# Editing a nanobody against a bacterial putative pterin-4-alpha-carbinolamine dehydratase

The target is a putative pterin-4-alpha-carbinolamine dehydratase from bacteria.

Target sequence: MHALTETELEVALSDLEGWEIEKDKLTKLFTFESFRDAMSFLMRLAFEVEEMNHHPEIENVYNKVRFSLTTHDAGSKVTEKDVKLARQIEKLY

Starting nanobody, numbered sequentially along the chain: QVQLVESGGGLVQPGGSLRLSCAASGFTISEYLMTWVRQAPGKGPEWIATIFQTGNIFYADSTKGRFTISRDNAKNTLYLQMTSLKPEDTALYYCARLRVRGGILYLDFYRGPGTQVTVSS

Folding the sequences together gives this model.
């Protein structure tokens, strides 16, 4: 697993609306209608994260959830695993 | 090694009650977020309730008032007391742990094999 090139990142970001690269991490803020809705989403995502064996950094404040995705084994850079996880997050949202 | 084993499921009539247990080993449940989640056939996972390290408890709207999460730290066991059961509550019930550190949730998710609850006349 290797870090994506700038070109590969641009292609991936072209269909990941609202995601951006921040400090070498693939990042997006999601807003839910309530804390309960945010928690429900996170629990559904937890099952998928377990299956993928790839974990996001998650900051949760009430109804807001910020995901920051990176691959530690690739020098804490964005890889295909991160892009796949971002797509799964969008699919579940 | 981390292990969670759920028990207490079964067949129950509508309006009935069940108490689910989740025995944990390999970690101390009071140090983690402990959660009940269920999954009905053909549906995605549905959050039920969470108890935080502090003892604070949150319930999903669908089960609020009917289900009670609790833990016994001495027995390292999580419970879900279910009452007024409905056919809609039929599902495989899992307990799970998660970790939160400094306001960051780690989906360092461990769950058991689940226990089946079937609510039918």

All structures and effects on binding are computed rather than measured, reflecting how a structure prediction model judges the interface.

## 1. L105Y, D108H and F109Y

Problem: The starting nanobody is the first incumbent, the design to beat. What do the CDR3 edits L105Y, D108H and F109Y do to it?

Solution: They are predicted to be harmful and are dropped. In the incumbent, L105 lies against target L42 and I58 and pairs its backbone with that of I58. Binder F109 covers target A46, F47 and E50, while D108 has no consistent partner. The variant cannot be placed on the target with confidence, so its contacts are unknown and no single edit can be blamed.

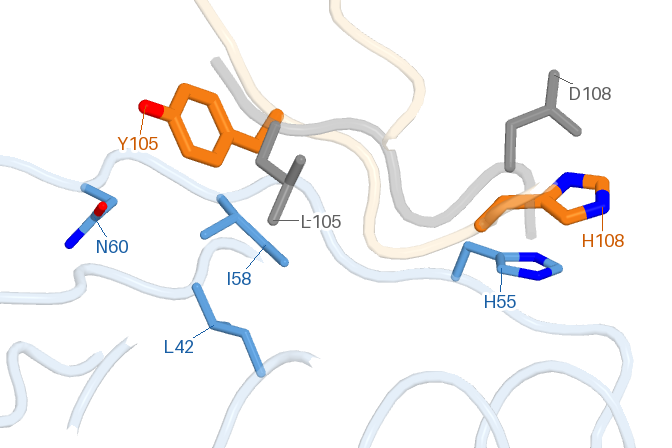
L105Y and D108H near target L42, H55, I58 and N60, with old side chains gray, new ones orange and target residues blue. Each close-up shows one of several predicted models, with close polar atoms joined by dashes; only those that persist from model to model count as bonds in the text.

## 2. F58L, V100Y and G103Q

Problem: What happens when F58L in CDR2 is combined with V100Y and G103Q in CDR3?

Solution: The modelled interface improves greatly, and this variant becomes the incumbent. Binder F58 reaches only target F35, whereas leucine also meets R36 and M39 on the same helix. Binder V100 has no lasting contact, but tyrosine rests against target N60 and hydrogen bonds to it. Where G103 only grazes target residues 58 to 60, glutamine contacts V61 and forms a main-chain hydrogen bond with the backbone of N60. The binder appears to grip both helix and strand more fully, though this comparison cannot divide the credit.

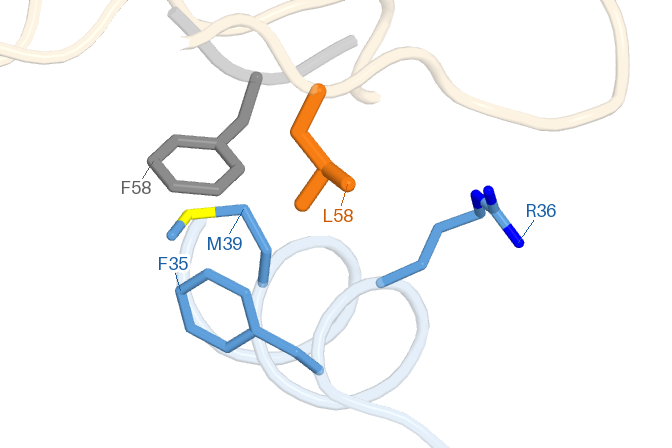
F58L beside target F35, R36 and M39.

## 3. R99Y

Problem: R99Y exchanges a positive CDR3 side chain for an aromatic one. How does the variant compare?

Solution: It scores above the incumbent and takes its place. Neither arginine nor tyrosine makes a persistent target contact here, so the contacts do not explain the gain.

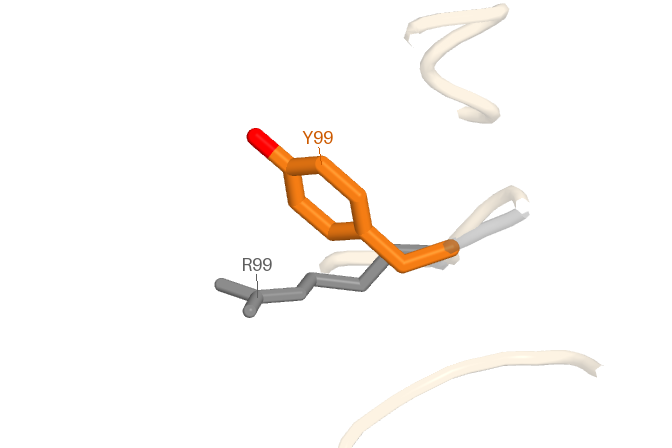
R99Y, with no target residue near enough to be drawn.

## 4. N56T, L58F and Y100V

Problem: What is the effect of N56T and L58F in CDR2 together with Y100V in CDR3?

Solution: The predicted effect is strongly negative, and the incumbent stays. Binder position 56 has no regular partner in either form. Phenylalanine at 58 keeps target F35 but gives up R36 and M39, and valine at 100 loses target N60. Elsewhere, binder F52 loses target M39, and Q103 loses its backbone bond to target N60 and its contact with V61. A new contact between binder L107 and target L45 apparently does not compensate.

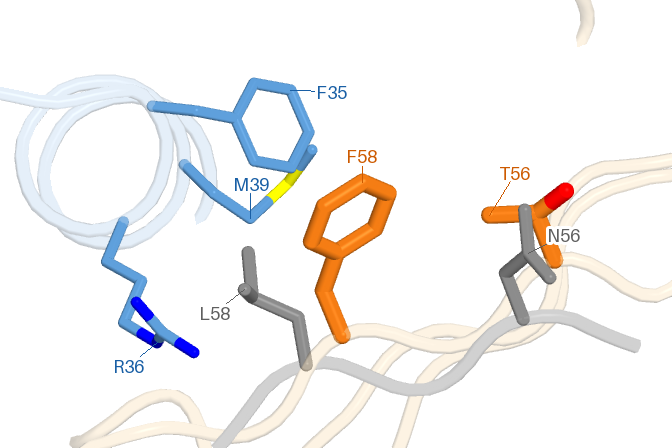
L58F and N56T with target F35, R36 and M39.

## 5. L98R, I104L and L107W

Problem: How does the design fare with L98R, I104L and L107W, all in CDR3?

Solution: It scores far below the incumbent and is discarded. Before the edits, L98 contacts target M43 and I104 contacts target E59. Binder L107 sits among target A46, V49 and I58, with a backbone hydrogen bond to H55. The variant has no reliable modelled placement. A charge beside methionine or a bulky ring in leucine's space could each be responsible, but both ideas are inferences.

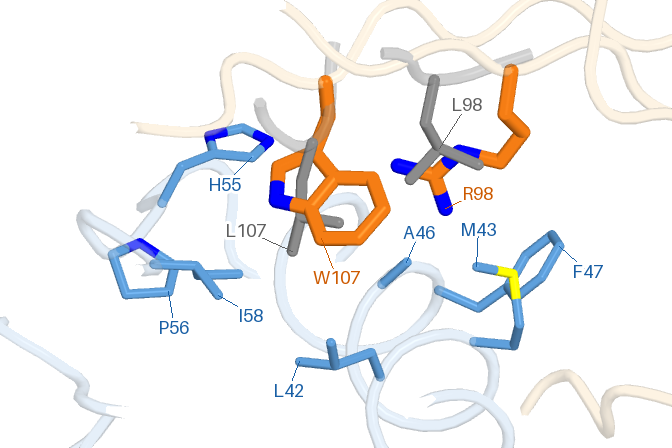
L107W and L98R among target L42, M43, A46, F47, H55 and I58.

## 6. L33F

Problem: L33F puts a larger, aromatic side chain in CDR1. What follows?

Solution: The modelled interface deteriorates, so L33 is retained. Neither residue engages the target consistently, yet binder T35 loses target M43, and binder F52 and L58 both lose target M39. The ring may displace neighbours that do the actual packing.

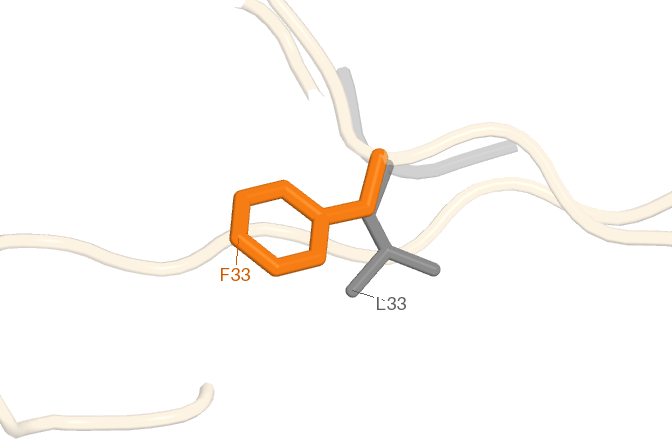
L33F, with no target residue within drawing range.

## 7. F52V

Problem: What does F52V, which replaces a CDR2 ring with a small branched side chain, do to the interface?

Solution: It is predicted to be highly deleterious and is not kept. In the incumbent, F52 lies against target F35 and M39. Valine holds neither, and binder L107 also loses target V49. Although hydrophobic, valine is probably too short to reach this nonpolar patch.

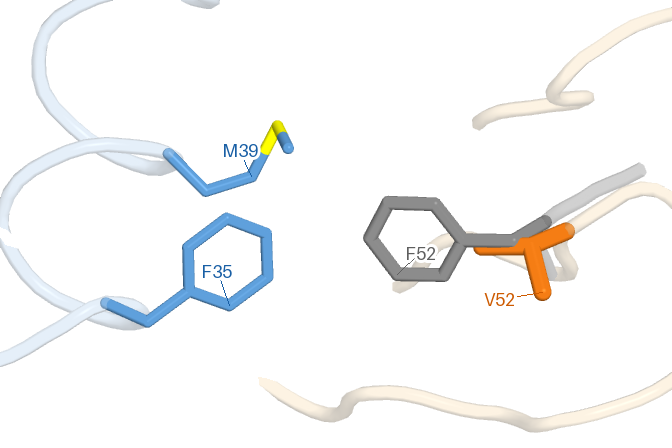
F52V beside target F35 and M39.

## 8. L58M

Problem: L58M gives CDR2 an unbranched, more flexible hydrophobic residue. Where does this variant stand?

Solution: It scores below the incumbent, which remains. Methionine preserves leucine's contacts with target F35 and R36 but misses M39. Leucine's forked end may be what lets it touch all three.

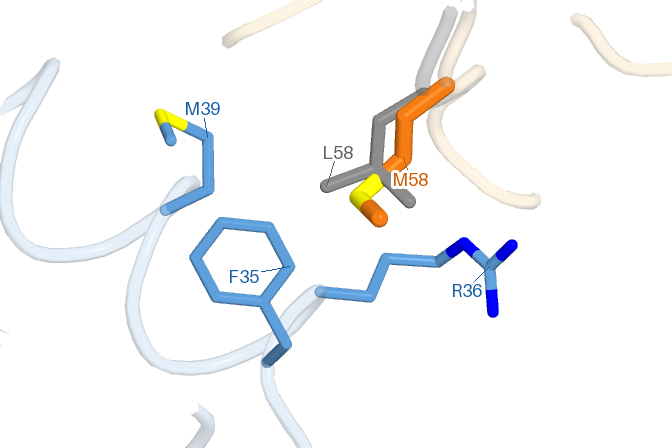
L58M with target F35, R36 and M39.

## 9. F52R

Problem: What happens when F52R places a long, positive side chain in CDR2?

Solution: The predicted effect is negative, and F52 stays. Arginine does not maintain the ring's contacts with target F35 and M39, plausibly because a charged tip suits them poorly. Binder L58 also loses target M39, and L107 loses target V49. Length alone does not seem to be enough here.

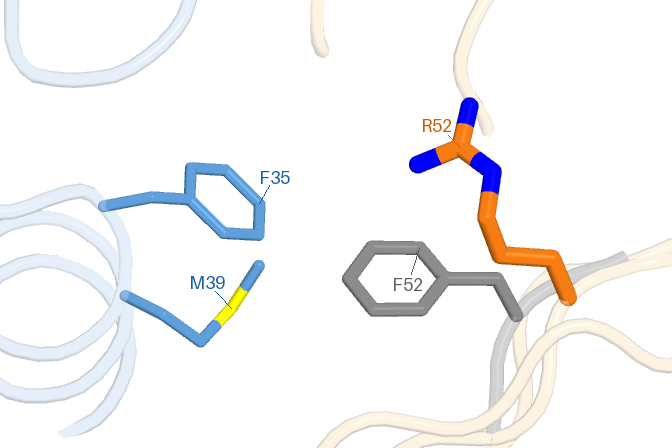
F52R near target F35 and M39.

## 10. Y100V

Problem: Y100V returns one CDR3 position to its starting residue. What is its effect alone?

Solution: It is predicted to be very harmful, so tyrosine is carried forward. Y100 both packs against target N60 and hydrogen bonds to it, while the short, nonpolar valine does neither. With no other contact changing, this pairing looks like an important anchor and a likely contributor to the gain in variant 2.

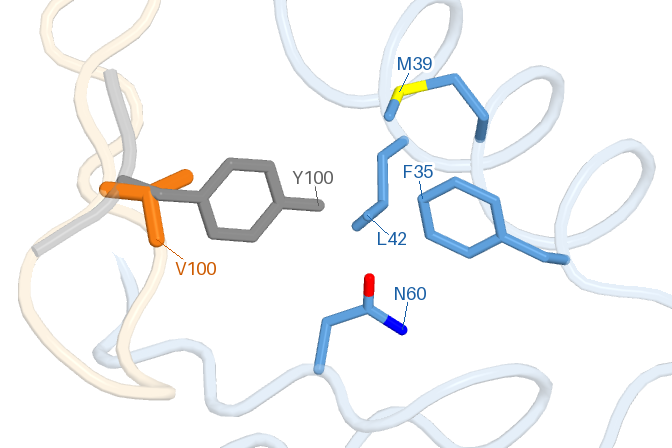
Y100V with target F35, M39, L42 and N60.

## 11. F52Y, L107F and F109D

Problem: How do F52Y in CDR2 and L107F and F109D in CDR3 act together?

Solution: The modelled interface deteriorates sharply, and none is adopted. Tyrosine at 52 only brushes target F35 and M39. Phenylalanine at 107 retains target A46, V49 and I58 but lacks the backbone bond to H55. Aspartate at 109 gives up the packing against target A46, F47 and E50 and puts a negative charge near E50. Binder I104 gains target E57, while binder T35 loses target M43. Charge repulsion is a plausible cost, but it is not tested separately.

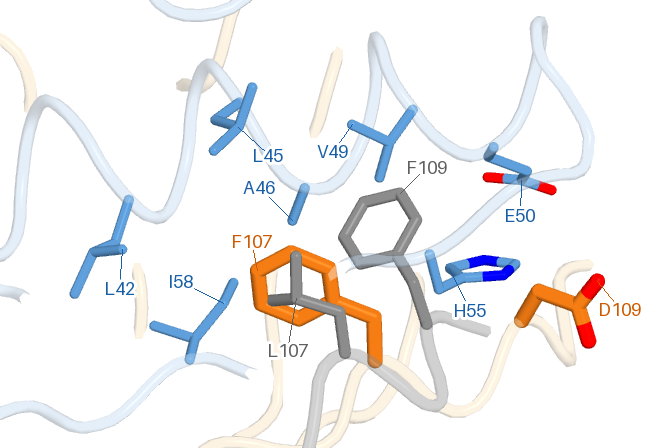
L107F and F109D among target A46, V49, E50, H55 and I58.

## 12. L98K

Problem: What results from L98K, a change from leucine to lysine in CDR3?

Solution: The variant scores far below the incumbent and is set aside. Binder L98 rests on target M43, but with lysine the model finds no convincing arrangement of the complex. Burying a charge against methionine is probably costly, which would also fit the arginine in variant 5.

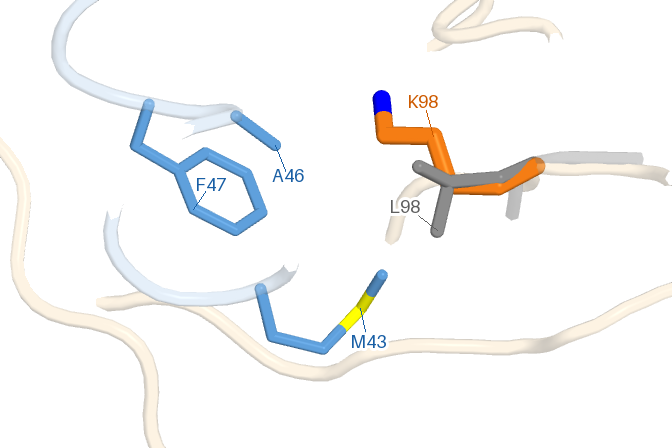
L98K near target M43, A46 and F47.

## 13. L58V

Problem: L58V shortens a branched CDR2 side chain by one carbon. How does the design respond?

Solution: The edit is predicted to be deleterious, and leucine remains. Valine only skims target F35 and R36 and no longer reaches M39. Binder F52 loses target M39 too. Branching apparently needs to come with sufficient reach.

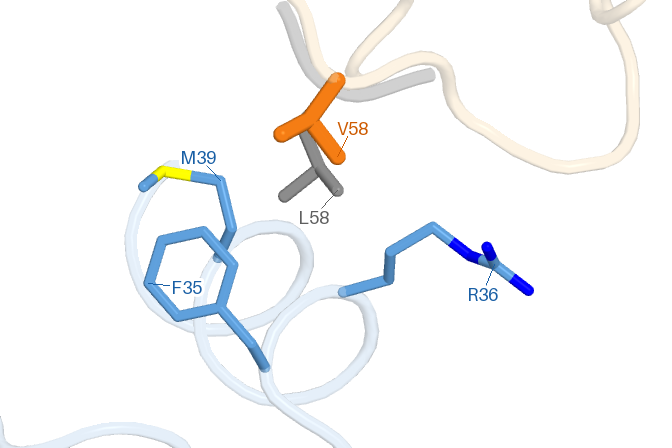
L58V beside target F35, R36 and M39.

## 14. L58F

Problem: What does L58F, which restores the starting CDR2 residue, do on its own?

Solution: Its predicted effect is negative, leaving the incumbent in place. The ring contacts target F35 alone, without leucine's contacts to R36 and M39. This supports a contribution from F58L in variant 2. Phenylalanine, methionine and valine all miss target M39, suggesting that shape matters more than hydrophobic bulk at this position.

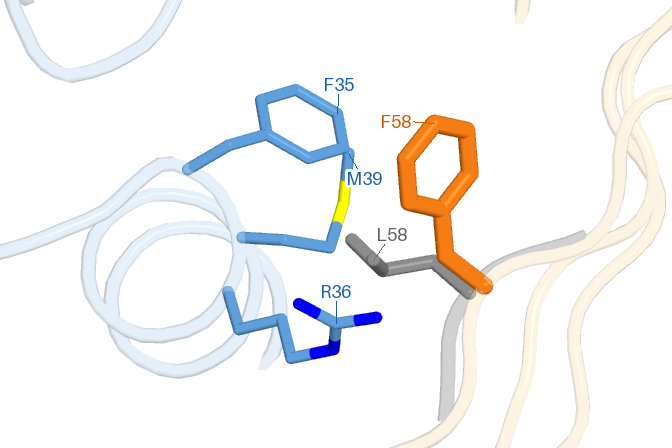
L58F near target F35, R36 and M39.

## 15. F52H, L107N and F109Y

Problem: F52H in CDR2, with L107N and F109Y in CDR3, makes each site more polar. What is the outcome?

Solution: The combination is predicted to be strongly harmful and is rejected. Histidine at 52 loses target F35 and M39. Asparagine at 107 touches and hydrogen bonds to target H55 but leaves A46, V49 and I58. Tyrosine at 109 keeps phenylalanine's partners. Binder L33, Q39 and P45 gain contacts with target M43, F47 and R44, respectively. These additions seem unable to replace the lost hydrophobic packing, though the edits cannot be judged individually.

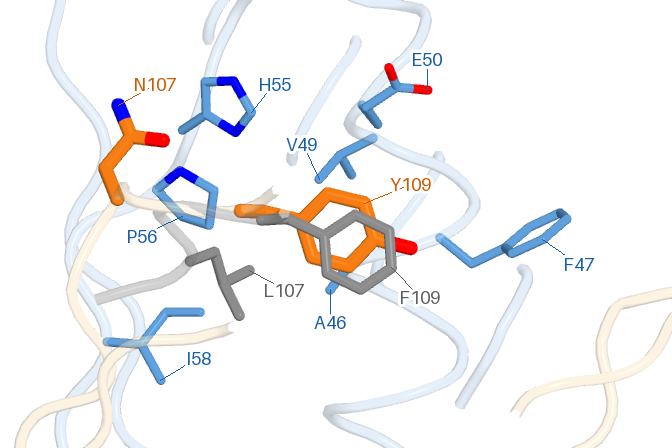
L107N and F109Y among target A46, F47, V49, E50, H55 and I58.

## 16. F52L, I57T and L98F

Problem: Where does a variant with F52L and I57T in CDR2 and L98F in CDR3 rank?

Solution: It scores below the incumbent and goes no further. Leucine at 52 loses target F35 and M39, and binder position 57 has no stable contact before or after. Phenylalanine at 98 keeps target M43 and adds M39. However, binder L58 loses target R36 and M39, and L107 loses target V49. Looser CDR2 packing may outweigh the added contact, and the effect of L98F alone is unknown.

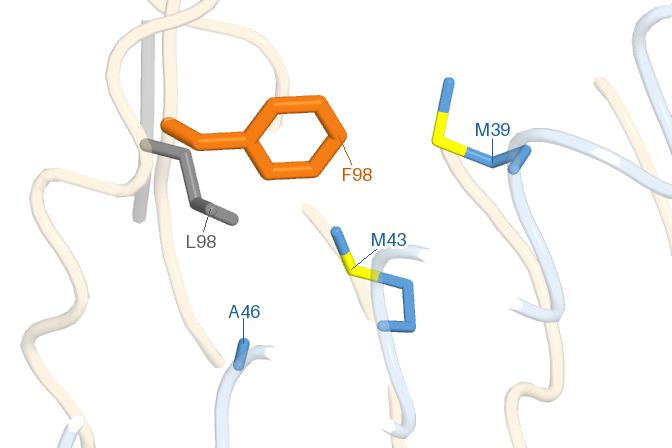
L98F with target M39, M43 and A46.

## 17. F52L, I104L and F109M

Problem: What comes of pairing F52L in CDR2 with I104L and F109M in CDR3?

Solution: The modelled interface deteriorates, and the incumbent holds. Leucine at 52 again fails to engage target F35 and M39. Leucine at 104 keeps target E59 and adds E57, while Q103 also gains E59. Methionine at 109 retains target A46 and F47 but not E50, and binder R111 loses its salt bridge to E50. Removing either ring could account for the decline.

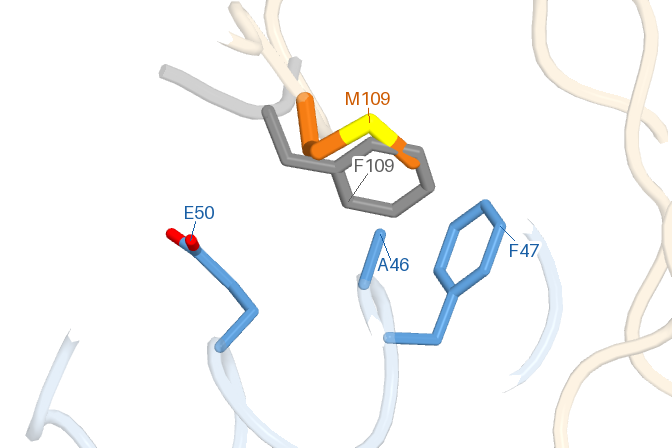
F109M beside target A46, F47 and E50.

## The best design and what the predictions favor

The best design is variant 3, which carries F58L, R99Y, V100Y and G103Q. It scores far above the starting nanobody, and its interface is predicted with moderate confidence.

Final sequence: QVQLVESGGGLVQPGGSLRLSCAASGFTISEYLMTWVRQAPGKGPEWIATIFQTGNILYADSTKGRFTISRDNAKNTLYLQMTSLKPEDTALYYCARLYYRGQILYLDFYRGPGTQVTVSS

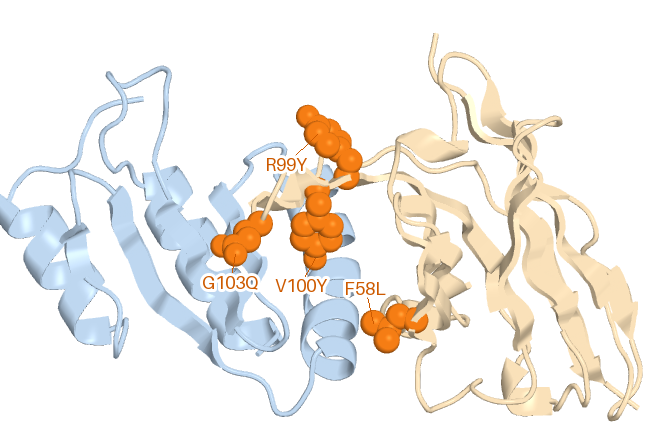
The whole final complex, with the target pale blue, the binder pale orange and side chains that differ from the start as orange spheres.

Against the target's helical surface, the predictions favor closely fitted hydrophobic side chains. Binder position 52 does best with phenylalanine against target F35 and M39, and position 58 with leucine spanning F35, R36 and M39. Position 98 favors a nonpolar residue over target M43. Binder L107 and F109 cover the area around target A46, although they are edited only in combinations. The unedited framework adds W47 against target R36, M39, S40 and M43, and V37 and P45 against target F47. It also supplies salt bridges from D61 to target R36 and from R111 to target E50.

Along the target's strand, the predictions favor hydrogen bonding supported by packing. Binder Y100 against target N60 has the clearest evidence, and the backbones of Q103 and L105 pair with target N60 and I58. Tyrosine is also preferred to arginine at binder position 99, for reasons the contacts do not reveal.

The predictions argue against positive charge at binder positions 52 and 98, valine at 52, 58 or 100, methionine at 58, and phenylalanine at 33 or 58. More tentatively, they discourage an acidic residue near target E50 and trading the hydrophobic packing of binder L107 for a polar contact.